Q: How does a binder hold a site where greasy strands lie beside charged side chains and loop backbone? It has to cover the hydrocarbon without stranding polar groups that would otherwise bond with water. That is the problem posed by a DUF3846 domain-containing protein from Clostridia.

The target sequence: MNTYEVTITETLERKIEVEAESVEEAQRRVKEGWENSDYILLPDDFSDVNFSTKEIGNQKIKVVLLEPGKIARTAEIGTSLKDLQEIVDGYIETAHFFDEPVCLVCNEEGKVRELPINRGIYDKNKKLIDVIVGTAFICDCSGEEFGSLSDEQIKKYTKELMYPEKFYFNGNEIVGKKFNPNNREHER

The starting binder, a nanobody: QVQLVESGGGLVQAGGSLRLSCAASGRTSSIIAMGWFRQAPGKEREFVAAIIYLLDSSYYADSVKGRFTISRDNAKNTVYLQMNSLKPEDTAVYYCAAATEFYGTASDEDSYNYWGQGTQVTVSS

Here is the predicted structure of the unmutated complex.
Amino acid sequence: MNTYEVTITETLERKIEVEAESVEEAQRRVKEGWENSDYILLPDDFSDVNFSTKEIGNQKIKVVLLEPGKIARTAEIGTSLKDLQEIVDGYIETAHFFDEPVCLVCNEEGKVRELPINRGIYDKNKKLIDVIVGTAFICDCSGEEFGSLSDEQIKKYTKELMYPEKFYFNGNEIVGKKFNPNNREHER
Amino acid sequence: QVQLVESGGGLVQAGGSLRLSCAASGRTSSIIAMGWFRQAPGKEREFVAAIIYLLDSSYYADSVKGRFTISRDNAKNTVYLQMNSLKPEDTAVYYCAAATEFYGTASDEDSYNYWGQGTQVTVSS
């Protein structure tokens, strides 16, 4: 059982005869009359009806999409459970690592399923605390459902998370190093 | 900066077991992942097993799950591949690999930047 939105568009037409010095003046006079409610089209003016249908129940939200090995991008995604699970390729997991009600959503079983390394998760002190694997996205989570990021948030998180990361030992701990996947040095 | 030497290969009958070792030397403290790949004659090199320290996880190719076990001895900078229930199709040169930078997946050859010379494993029927 699916939900659909059906838009019913009725066309009402009435022909008005006016005397004027030009085509433009005639149209202007009728338009002004219509704006002033001198002409109110009624059901008897019906000329045609059109039906357009779309499936609903999949409201789209604007997010920052993080794909392994790719630069971050803005995307509009559906919010049904099926839509979200298709994006992360499995069951979803939500993480709250930001100073505002913004969530990172990723695959709950990504490490067990060997999904590819994406980016690191850092605490308030910029210390690496975990690693995201597989495709993930950033969205608003201030309400009961996932929502769209504002344009300001899109800019912020796209910039902060723009590049995928490589991980290495710097002598003391494992750290992430951002890399541009379009750089020729990376391809070697 | 990192050198890898495999050992433990040889001839074994089907159903038997072997244990491969990969000893790392040089700047071993920079190693963040180690794995095993194998190549049979006329075939492309394929993933066998890996330990990814970053993820604290071990991964296995489907063809060896349940039969092979990868393990590490941190004190000796050595990684082992215990191969049980060997089959003739396991016959190959086995290569040890290490990564000092890691992204992607454990099964991708391009994730590893150091390689050993290989050790022959032959499983007779």
């Amino acid at each position: 059982m699916n939900t659909y939105e059906v838009t019913i568009t009725e066309t009402l037409e009435r022909k008005i005869e006016v005397e004027a010095e030009s085509v433009e003046e005639a149209q202007r006079r009728v338009k002004e009359g219509w704006e002033n409610s001198d002409y109110i089209l009624l059901p008897d003016d019906f000329s045609d009806v059109n039906f357009s249908t779309k499936e609903i129940g999949n409201q789209k939200i604007k997010v920052v999409l993080l794909e392994p090995g790719k630069i971050a991008r803005t995307a509009e995604i559906g919010t049904s459970l099926k839509d979200l699970q298709e994006i992360v390729d499995g069951y979803i997991e939500t993480a709250h690592f930001f100073d505002e009600p913004v969530c990172l959503v990723c695959n709950e079983e990504g490490k067990v399923r060997e999904l590819p390394i994406n980016r690191g998760i850092y605490d308030k002190n910029k210390k690496l605390i975990d690693v995201i694997v597989g495709t993930a996205f950033i969205c608003d989570c201030s309400g009961e459902e996932f929502g769209s990021l504002s344009d300001e948030q899109i800019k912020k998180y796209t910039k902060e998370l723009m590049y995928p990361e490589k991980f290495y030992f710097n002598g003391n701990e494992i750290v992430g190093k951002k890399f541009n996947p379009n750089n020729r040095e990376h391809e070697r | 900066q990192v050198q890898l030497v495999e050992s433990g290969g040889g001839l074994v009958q089907a159903g038997g077991s072997l244990r491969l070792s990969c000893a790392a030397s040089g700047r071993t403290s920079s190693i963040i992942a180690m794995g095993w790949f194998r190549q049979a004659p006329g075939k492309e090199r394929e993933f066998v097993a890996a330990i990814i320290y970053l993820l604290d996880s071990s991964y296995y190719a489907d063809s060896v799950k349940g039969r092979f076990t990868i393990s590490r001895d941190n004190a000796k900078n050595t990684v082992y591949l215990q191969m049980n229930s060997l089959k003739p199709e396991d016959t190959a040169v086995y290569y040890c690999a290490a990564a000092t930078e890691f992204y992607g997946t454990a099964s991708d050859e391009d994730s590893y930047n150091y390689w050993g010379q290989g050790t022959q494993v032959t499983v007779s029927s």

A: Every structure and effect here comes from a computer prediction, with nothing measured. Residues are numbered sequentially along each chain, without an antibody numbering scheme. Each candidate is built on and compared with the working design, the best so far.

Q: The binder's Ser57, in CDR2, has no consistent contact with the target. Does Ser57→Leu hurt predicted binding?

A: No, it helps. Leu57 rests against the target's Lys111. Lysine has a long hydrocarbon stem beneath its charge, and leucine probably covers a part that serine cannot reach. Leu57 joins the working design.

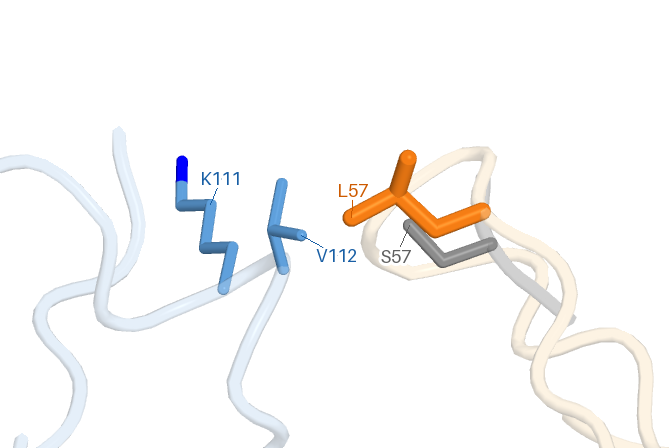
Ser57→Leu beside the target's Lys111 and Val112, with the old side chain gray, the new one orange and target residues blue. Here and below, any dashes link polar atoms that lie close in one sampled model; some don't hold up in repeat predictions, and the text doesn't count them.

Q: That leucine lies on Lys111, while the binder's Ser107, in CDR3, hydrogen-bonds to the target's Glu114 through backbone and side chain. Would Leu57→Ile with Ser107→Asn strengthen the modelled grip?

A: No, it weakens it greatly. Ile57 still meets Lys111, but Asn107 has no lasting contact, and the binder's Thr105 and Ala106 also let go of Glu114. The damage seems centred on CDR3, though the pairing prevents blaming either substitution alone. Neither is kept.

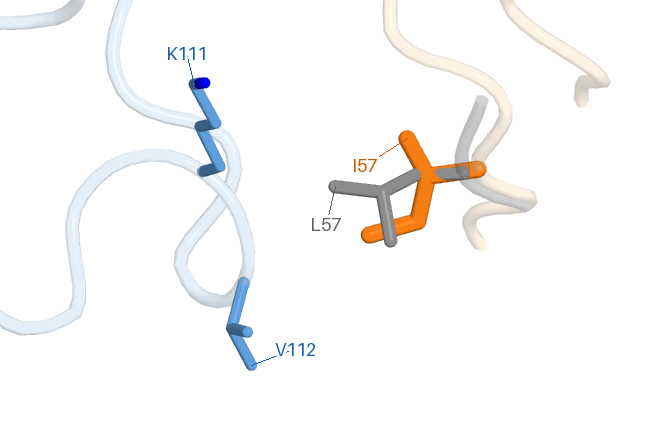
Leu57→Ile beside the target's Lys111 and Val112.

Q: The binder's Tyr59, in CDR2, hydrogen-bonds to the backbone of the target's Lys111 and leans on Glu114. Is the Tyr59→Ala candidate predicted to bind more strongly or more weakly?

A: Far more weakly, so tyrosine stays. Ala59 still touches Glu114, but the bond to Lys111 disappears. CDR3 also loses the Thr105 contact and the Ala106 and Ser107 backbone bonds to Glu114. The ring may hold that glutamate where the loop can reach it.

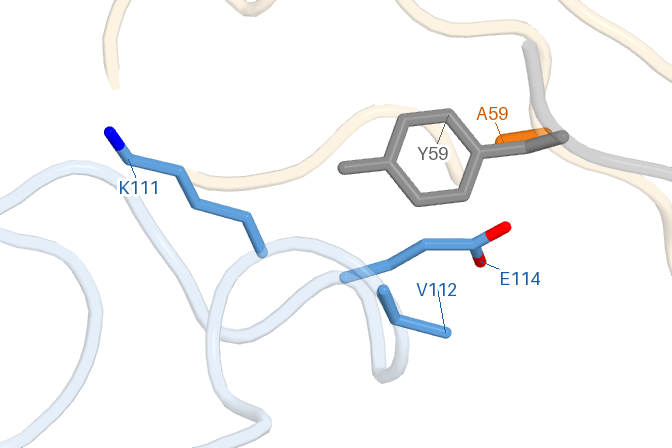
Tyr59→Ala with the target's Lys111, Val112 and Glu114.

Q: Also in CDR2, Ile52 makes no regular contact, and Leu54 sits on the target's Val131, Phe167 and Ile174. Is it true that Ile52→Asn with Leu54→Val would leave computed binding unaffected?

A: No, it would rise. Asn52 grazes the target's Ile117, and Val54 keeps the leucine's partners while adding Ile117. The binder's Ile32 comes off Phe167, and its Leu55 comes off Ile117. The loop may settle better on this hydrophobic patch, but this candidate cannot apportion the credit. Both are carried forward.

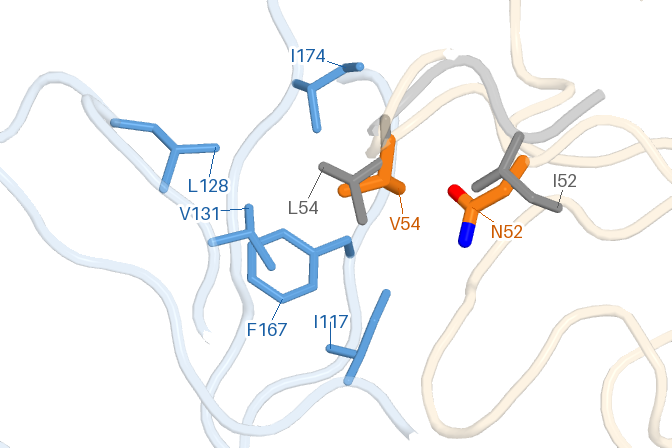
Leu54→Val and Ile52→Asn with the target's Ile117, Leu128, Val131, Phe167 and Ile174.

Q: The binder's Ile32, in CDR1, nestles against the target's Tyr168, Phe169 and Ile174. Tell me if Ile32→Phe compromises predicted binding.

A: Yes, severely, and it is dropped. Phe32 only brushes the target's Phe167, and the binder shifts, bringing its Tyr53 onto Phe169. In CDR3, Phe102 loses its contact with the target's Ile117 and its backbone bond to Phe167, while Gly104 loses its backbone bond to Ile117. The ring is probably too bulky for the space isoleucine fills.

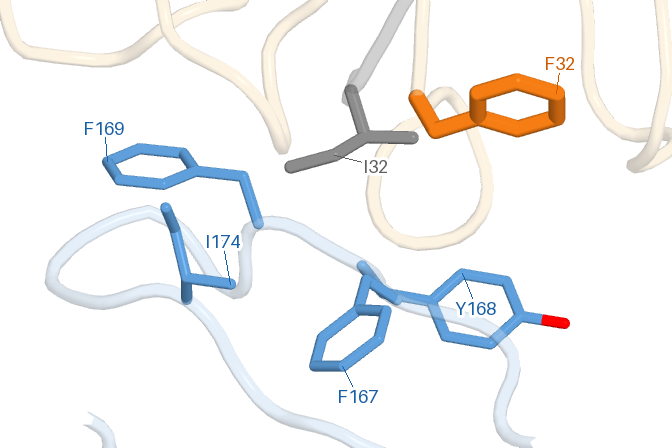
Ile32→Phe with the target's Phe167, Tyr168, Phe169 and Ile174.

Q: Ser29, in CDR1, just skims the target's Phe169, and the binder's Val54 covers Ile117, Val131, Phe167 and Ile174. Does Ser29→Phe with Val54→Leu hurt binding in the model?

A: No, it is essentially unchanged. Phe29 lies against the target's Gly171, and Leu54 has the same partners as valine. A ring meeting a glycine at the rim may bury too little to matter. The working design stays as it is.

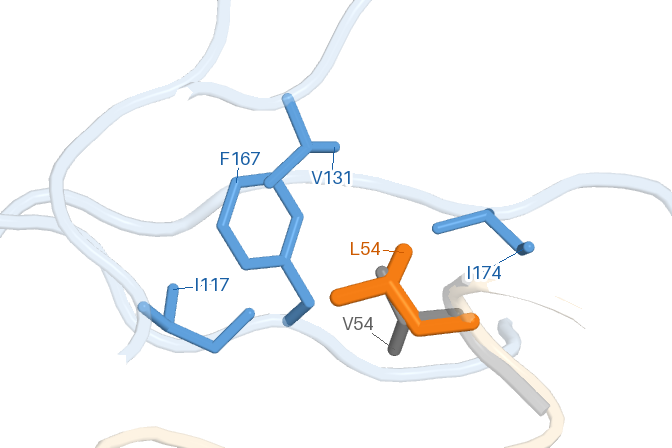
Val54→Leu with the target's Ile117, Val131, Phe167 and Ile174.

Q: With the binder's Val54 on that same hydrophobic patch, would Val54→Tyr be expected to strengthen the grip?

A: No, the predicted grip is much weaker, and valine remains. The model cannot place this candidate reliably, so there are no new contacts to interpret. Plausibly, a patch that accepts valine or leucine has no room for a large ring and no partner for its hydroxyl.

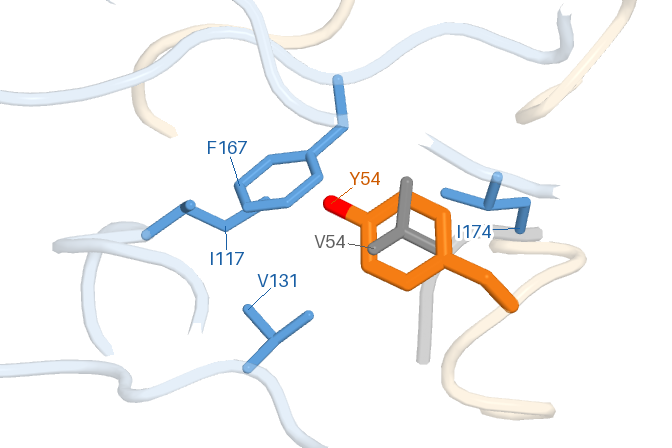
Val54→Tyr with the target's Ile117, Val131, Phe167 and Ile174.

Q: Gly104, in CDR3, forms a backbone-to-backbone hydrogen bond with the target's Ile117. Is Gly104→Asp a stronger or weaker predicted binder than the working design?

A: Much weaker, and it is discarded. Asp104 loses that bond and only glances off the target's Glu114. The binder moves: its Tyr53 and Asn74 meet Phe169 and its Tyr103 bonds to Glu114, but Ile32 leaves Phe169 and Ile174, and Val54 also leaves Ile174. Glycine likely permits a close backbone approach that a side chain obstructs, especially an acidic one near a glutamate.

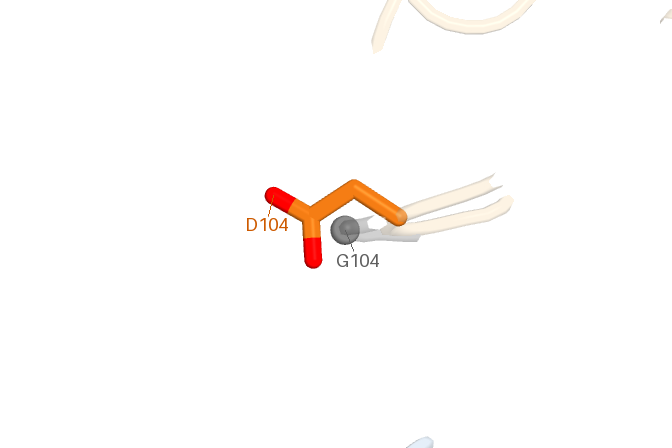
Gly104→Asp, with the old binder laid onto the new pose and no target residue near enough to draw.

Q: The binder's Ser107 hydrogen-bonds to the target's Glu114. Is it true that Ser107→Leu would leave predicted binding unaffected?

A: No, it would drop sharply, so serine is retained. Leu107 touches Glu114 but bonds through neither backbone nor side chain. Serine's small hydroxyl probably lets it and the backbone NH engage the carboxylate together, and hydrocarbon contact is a poor replacement.

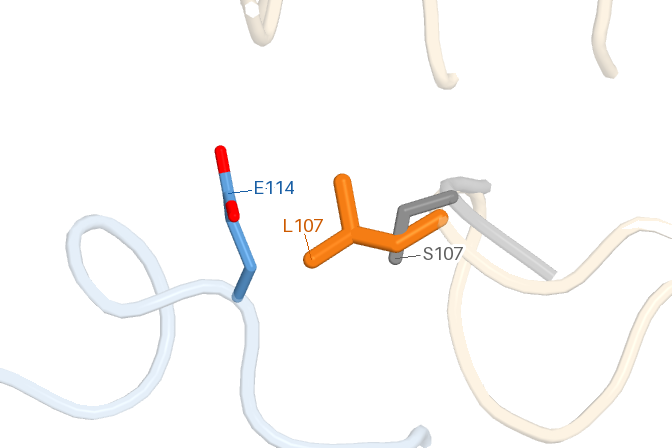
Ser107→Leu beside the target's Glu114.

Q: Thr105, in CDR3, rests on the target's Glu114 and Pro116. Tell me if Thr105→His compromises computed binding.

A: Yes, badly, and it is set aside. His105 keeps Glu114 but loses Pro116. The binder's Gly104 no longer bonds to Ile117, nor its Ser107 side chain to Glu114. The ring seems to push the loop out of its hydrogen-bonding alignment.

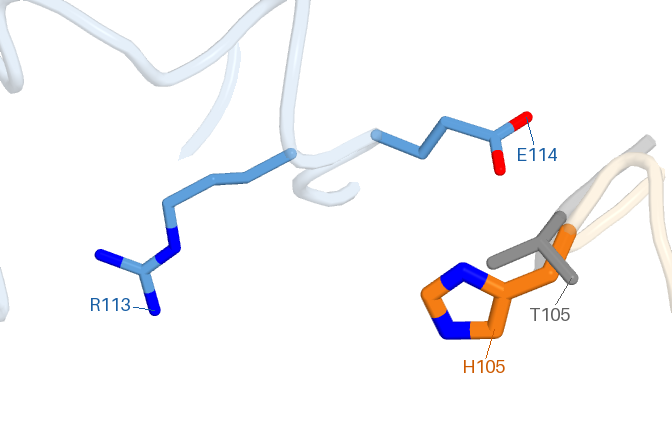
Thr105→His near the target's Arg113 and Glu114, with the old binder laid onto the new pose.

Q: The binder's Phe102, in CDR3, contacts the target's Ile117 and pairs backbones with Phe167, while its Ser107 bonds to Glu114. Does Phe102→Ile with Ser107→Asp hurt predicted binding?

A: Yes, a great deal, and the pair is rejected. No trustworthy binding arrangement emerges. Aspartate would put a negative charge beside Glu114 where serine donates a hydrogen bond. That is a plausible cause, but this candidate does not separate the substitutions.

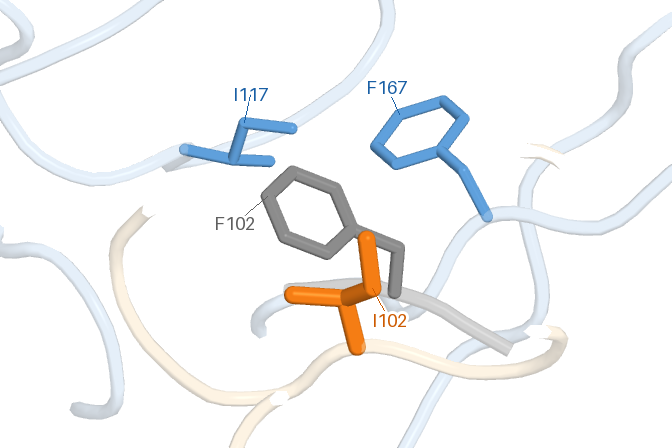
Phe102→Ile near the target's Ile117 and Phe167, with the candidate laid onto the earlier design's pose.

Q: Ala106, in CDR3, bonds to the target's Glu114 through its backbone. Would Ala106→Asn strengthen the modelled grip?

A: No, it weakens it considerably, so alanine stays. Asn106 keeps the backbone bond and the binder's Ile32 regains Phe167, but the Ser107 side chain loses its bond to Glu114. The larger residue may distort the turn, though the contacts only partly explain so large a loss.

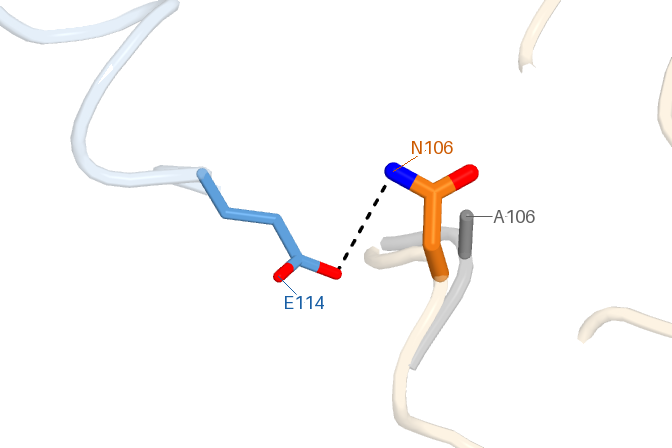
Ala106→Asn beside the target's Glu114.

Q: The binder's Val54 still covers the target's Ile117, Val131, Phe167 and Ile174. Is Val54→Leu on its own predicted to be stronger or weaker?

A: Neither, about on par, and valine is kept. Leucine reaches the same residues, so either aliphatic side chain appears to fit. This suggests that the earlier gain from changing positions 52 and 54 together owes more to Asn52, although its faint contact does not explain why.

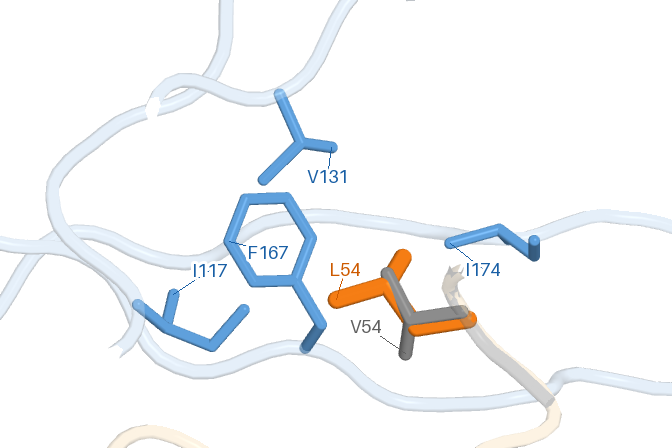
Val54→Leu against the target's Ile117, Val131, Phe167 and Ile174.

Q: Ser30, in CDR1, is only lightly in touch with the target's Phe169. Is it true that Ser30→Trp would leave expected binding unaffected?

A: Yes, essentially unaffected, and it is not adopted. Trp30 also merely brushes Phe169. The position probably lies too far out for extra bulk to become buried.

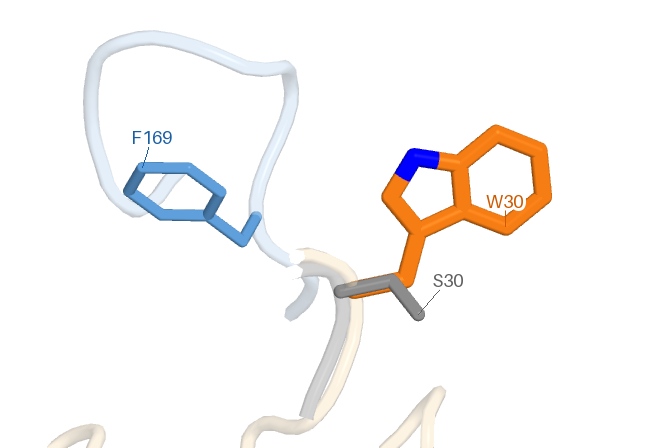
Ser30→Trp near the target's Phe169.

Q: The binder's Phe102 lies on the target's Ile117 and bonds to the backbone of Phe167. Tell me if Phe102→Ile alone compromises predicted binding.

A: It doesn't; it strengthens it, and Ile102 enters the working design. Both interactions persist, while the binder's Val54 comes off Ile117. The contacts show no obvious gain, but a beta-branched residue may favor the extended backbone that pairs with the target's strand. The result also points to Asp107 as the trouble in the earlier pair.

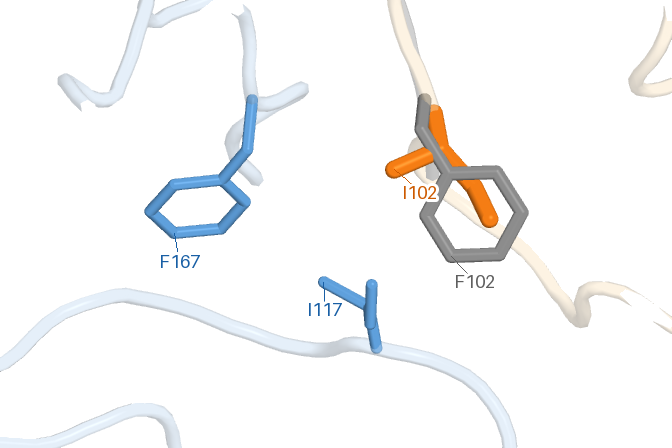
Phe102→Ile with the target's Ile117 and Phe167.

Q: The binder's Ile102 now holds those contacts, and its Thr105 sits on the target's Glu114 and Pro116. Does Ile102→Met with Thr105→Tyr hurt computed binding?

A: Yes, heavily, and neither is kept. Met102 preserves the isoleucine's interactions and Tyr105 adds the target's Leu115, yet the binder's Gly104 loses its bond to Ile117. His105 breaks that bond too, so a ring at 105 is the likelier cause, though methionine is not cleared.

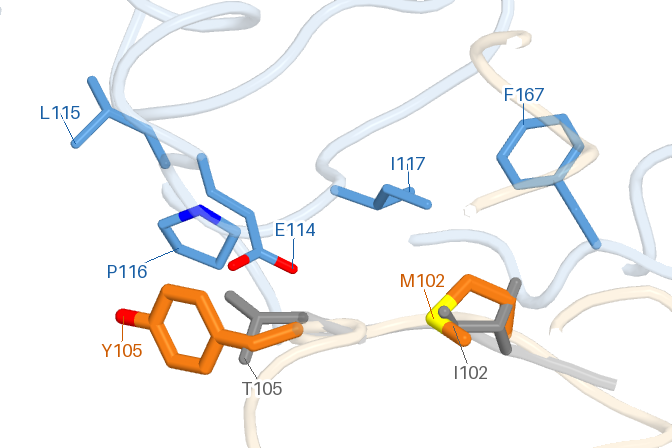
Ile102→Met and Thr105→Tyr with the target's Glu114, Leu115, Pro116, Ile117 and Phe167.

Q: Which design comes out best overall?

A: The one carrying Ile52→Asn, Leu54→Val, Ser57→Leu and Phe102→Ile. It is predicted to bind far better than the starting nanobody, with a confidently modelled interface.

Its sequence: QVQLVESGGGLVQAGGSLRLSCAASGRTSSIIAMGWFRQAPGKEREFVAAINYVLDLSYYADSVKGRFTISRDNAKNTVYLQMNSLKPEDTAVYYCAAATEIYGTASDEDSYNYWGQGTQVTVSS

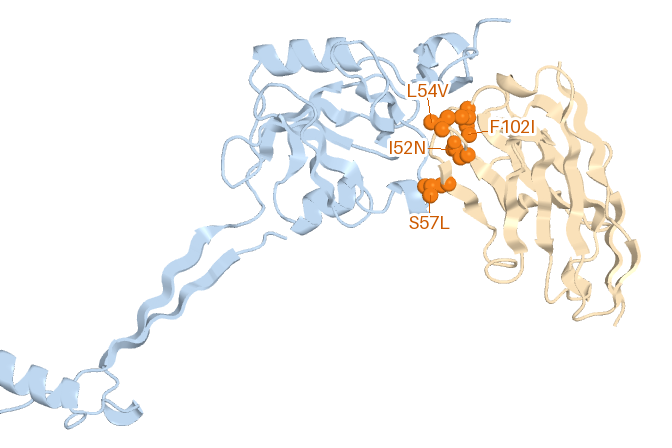
The whole final complex, with the target pale blue, the binder pale orange and side chains that differ from the start as orange spheres.

Q: What does this target want from a binder?

A: The predictions favor a closely fitted CDR3. Isoleucine at binder position 102 and glycine at 104 pair with the backbones of the target's Phe167 and Ile117, while Tyr103 covers its Lys166 and Phe179. The small Thr105, Ala106 and Ser107 gather around the target's Glu114, apparently supported by the binder's Tyr59.

Elsewhere they favor aliphatic side chains: isoleucine at 32 against the target's Tyr168, Phe169 and Ile174, valine or leucine at 54 on Val131, Phe167 and Ile174, and leucines at 55 and 57 along Lys111. Asparagine at 52 appears helpful, while rings at 29 or 30 bring no evident benefit.

They disfavor rings at binder positions 32, 54 and 105, acidic residues near the target's Glu114, enlarging Ala106 or Ser107, and removing Tyr59. In these models, added contact does not make up for lost hydrogen bonds along CDR3.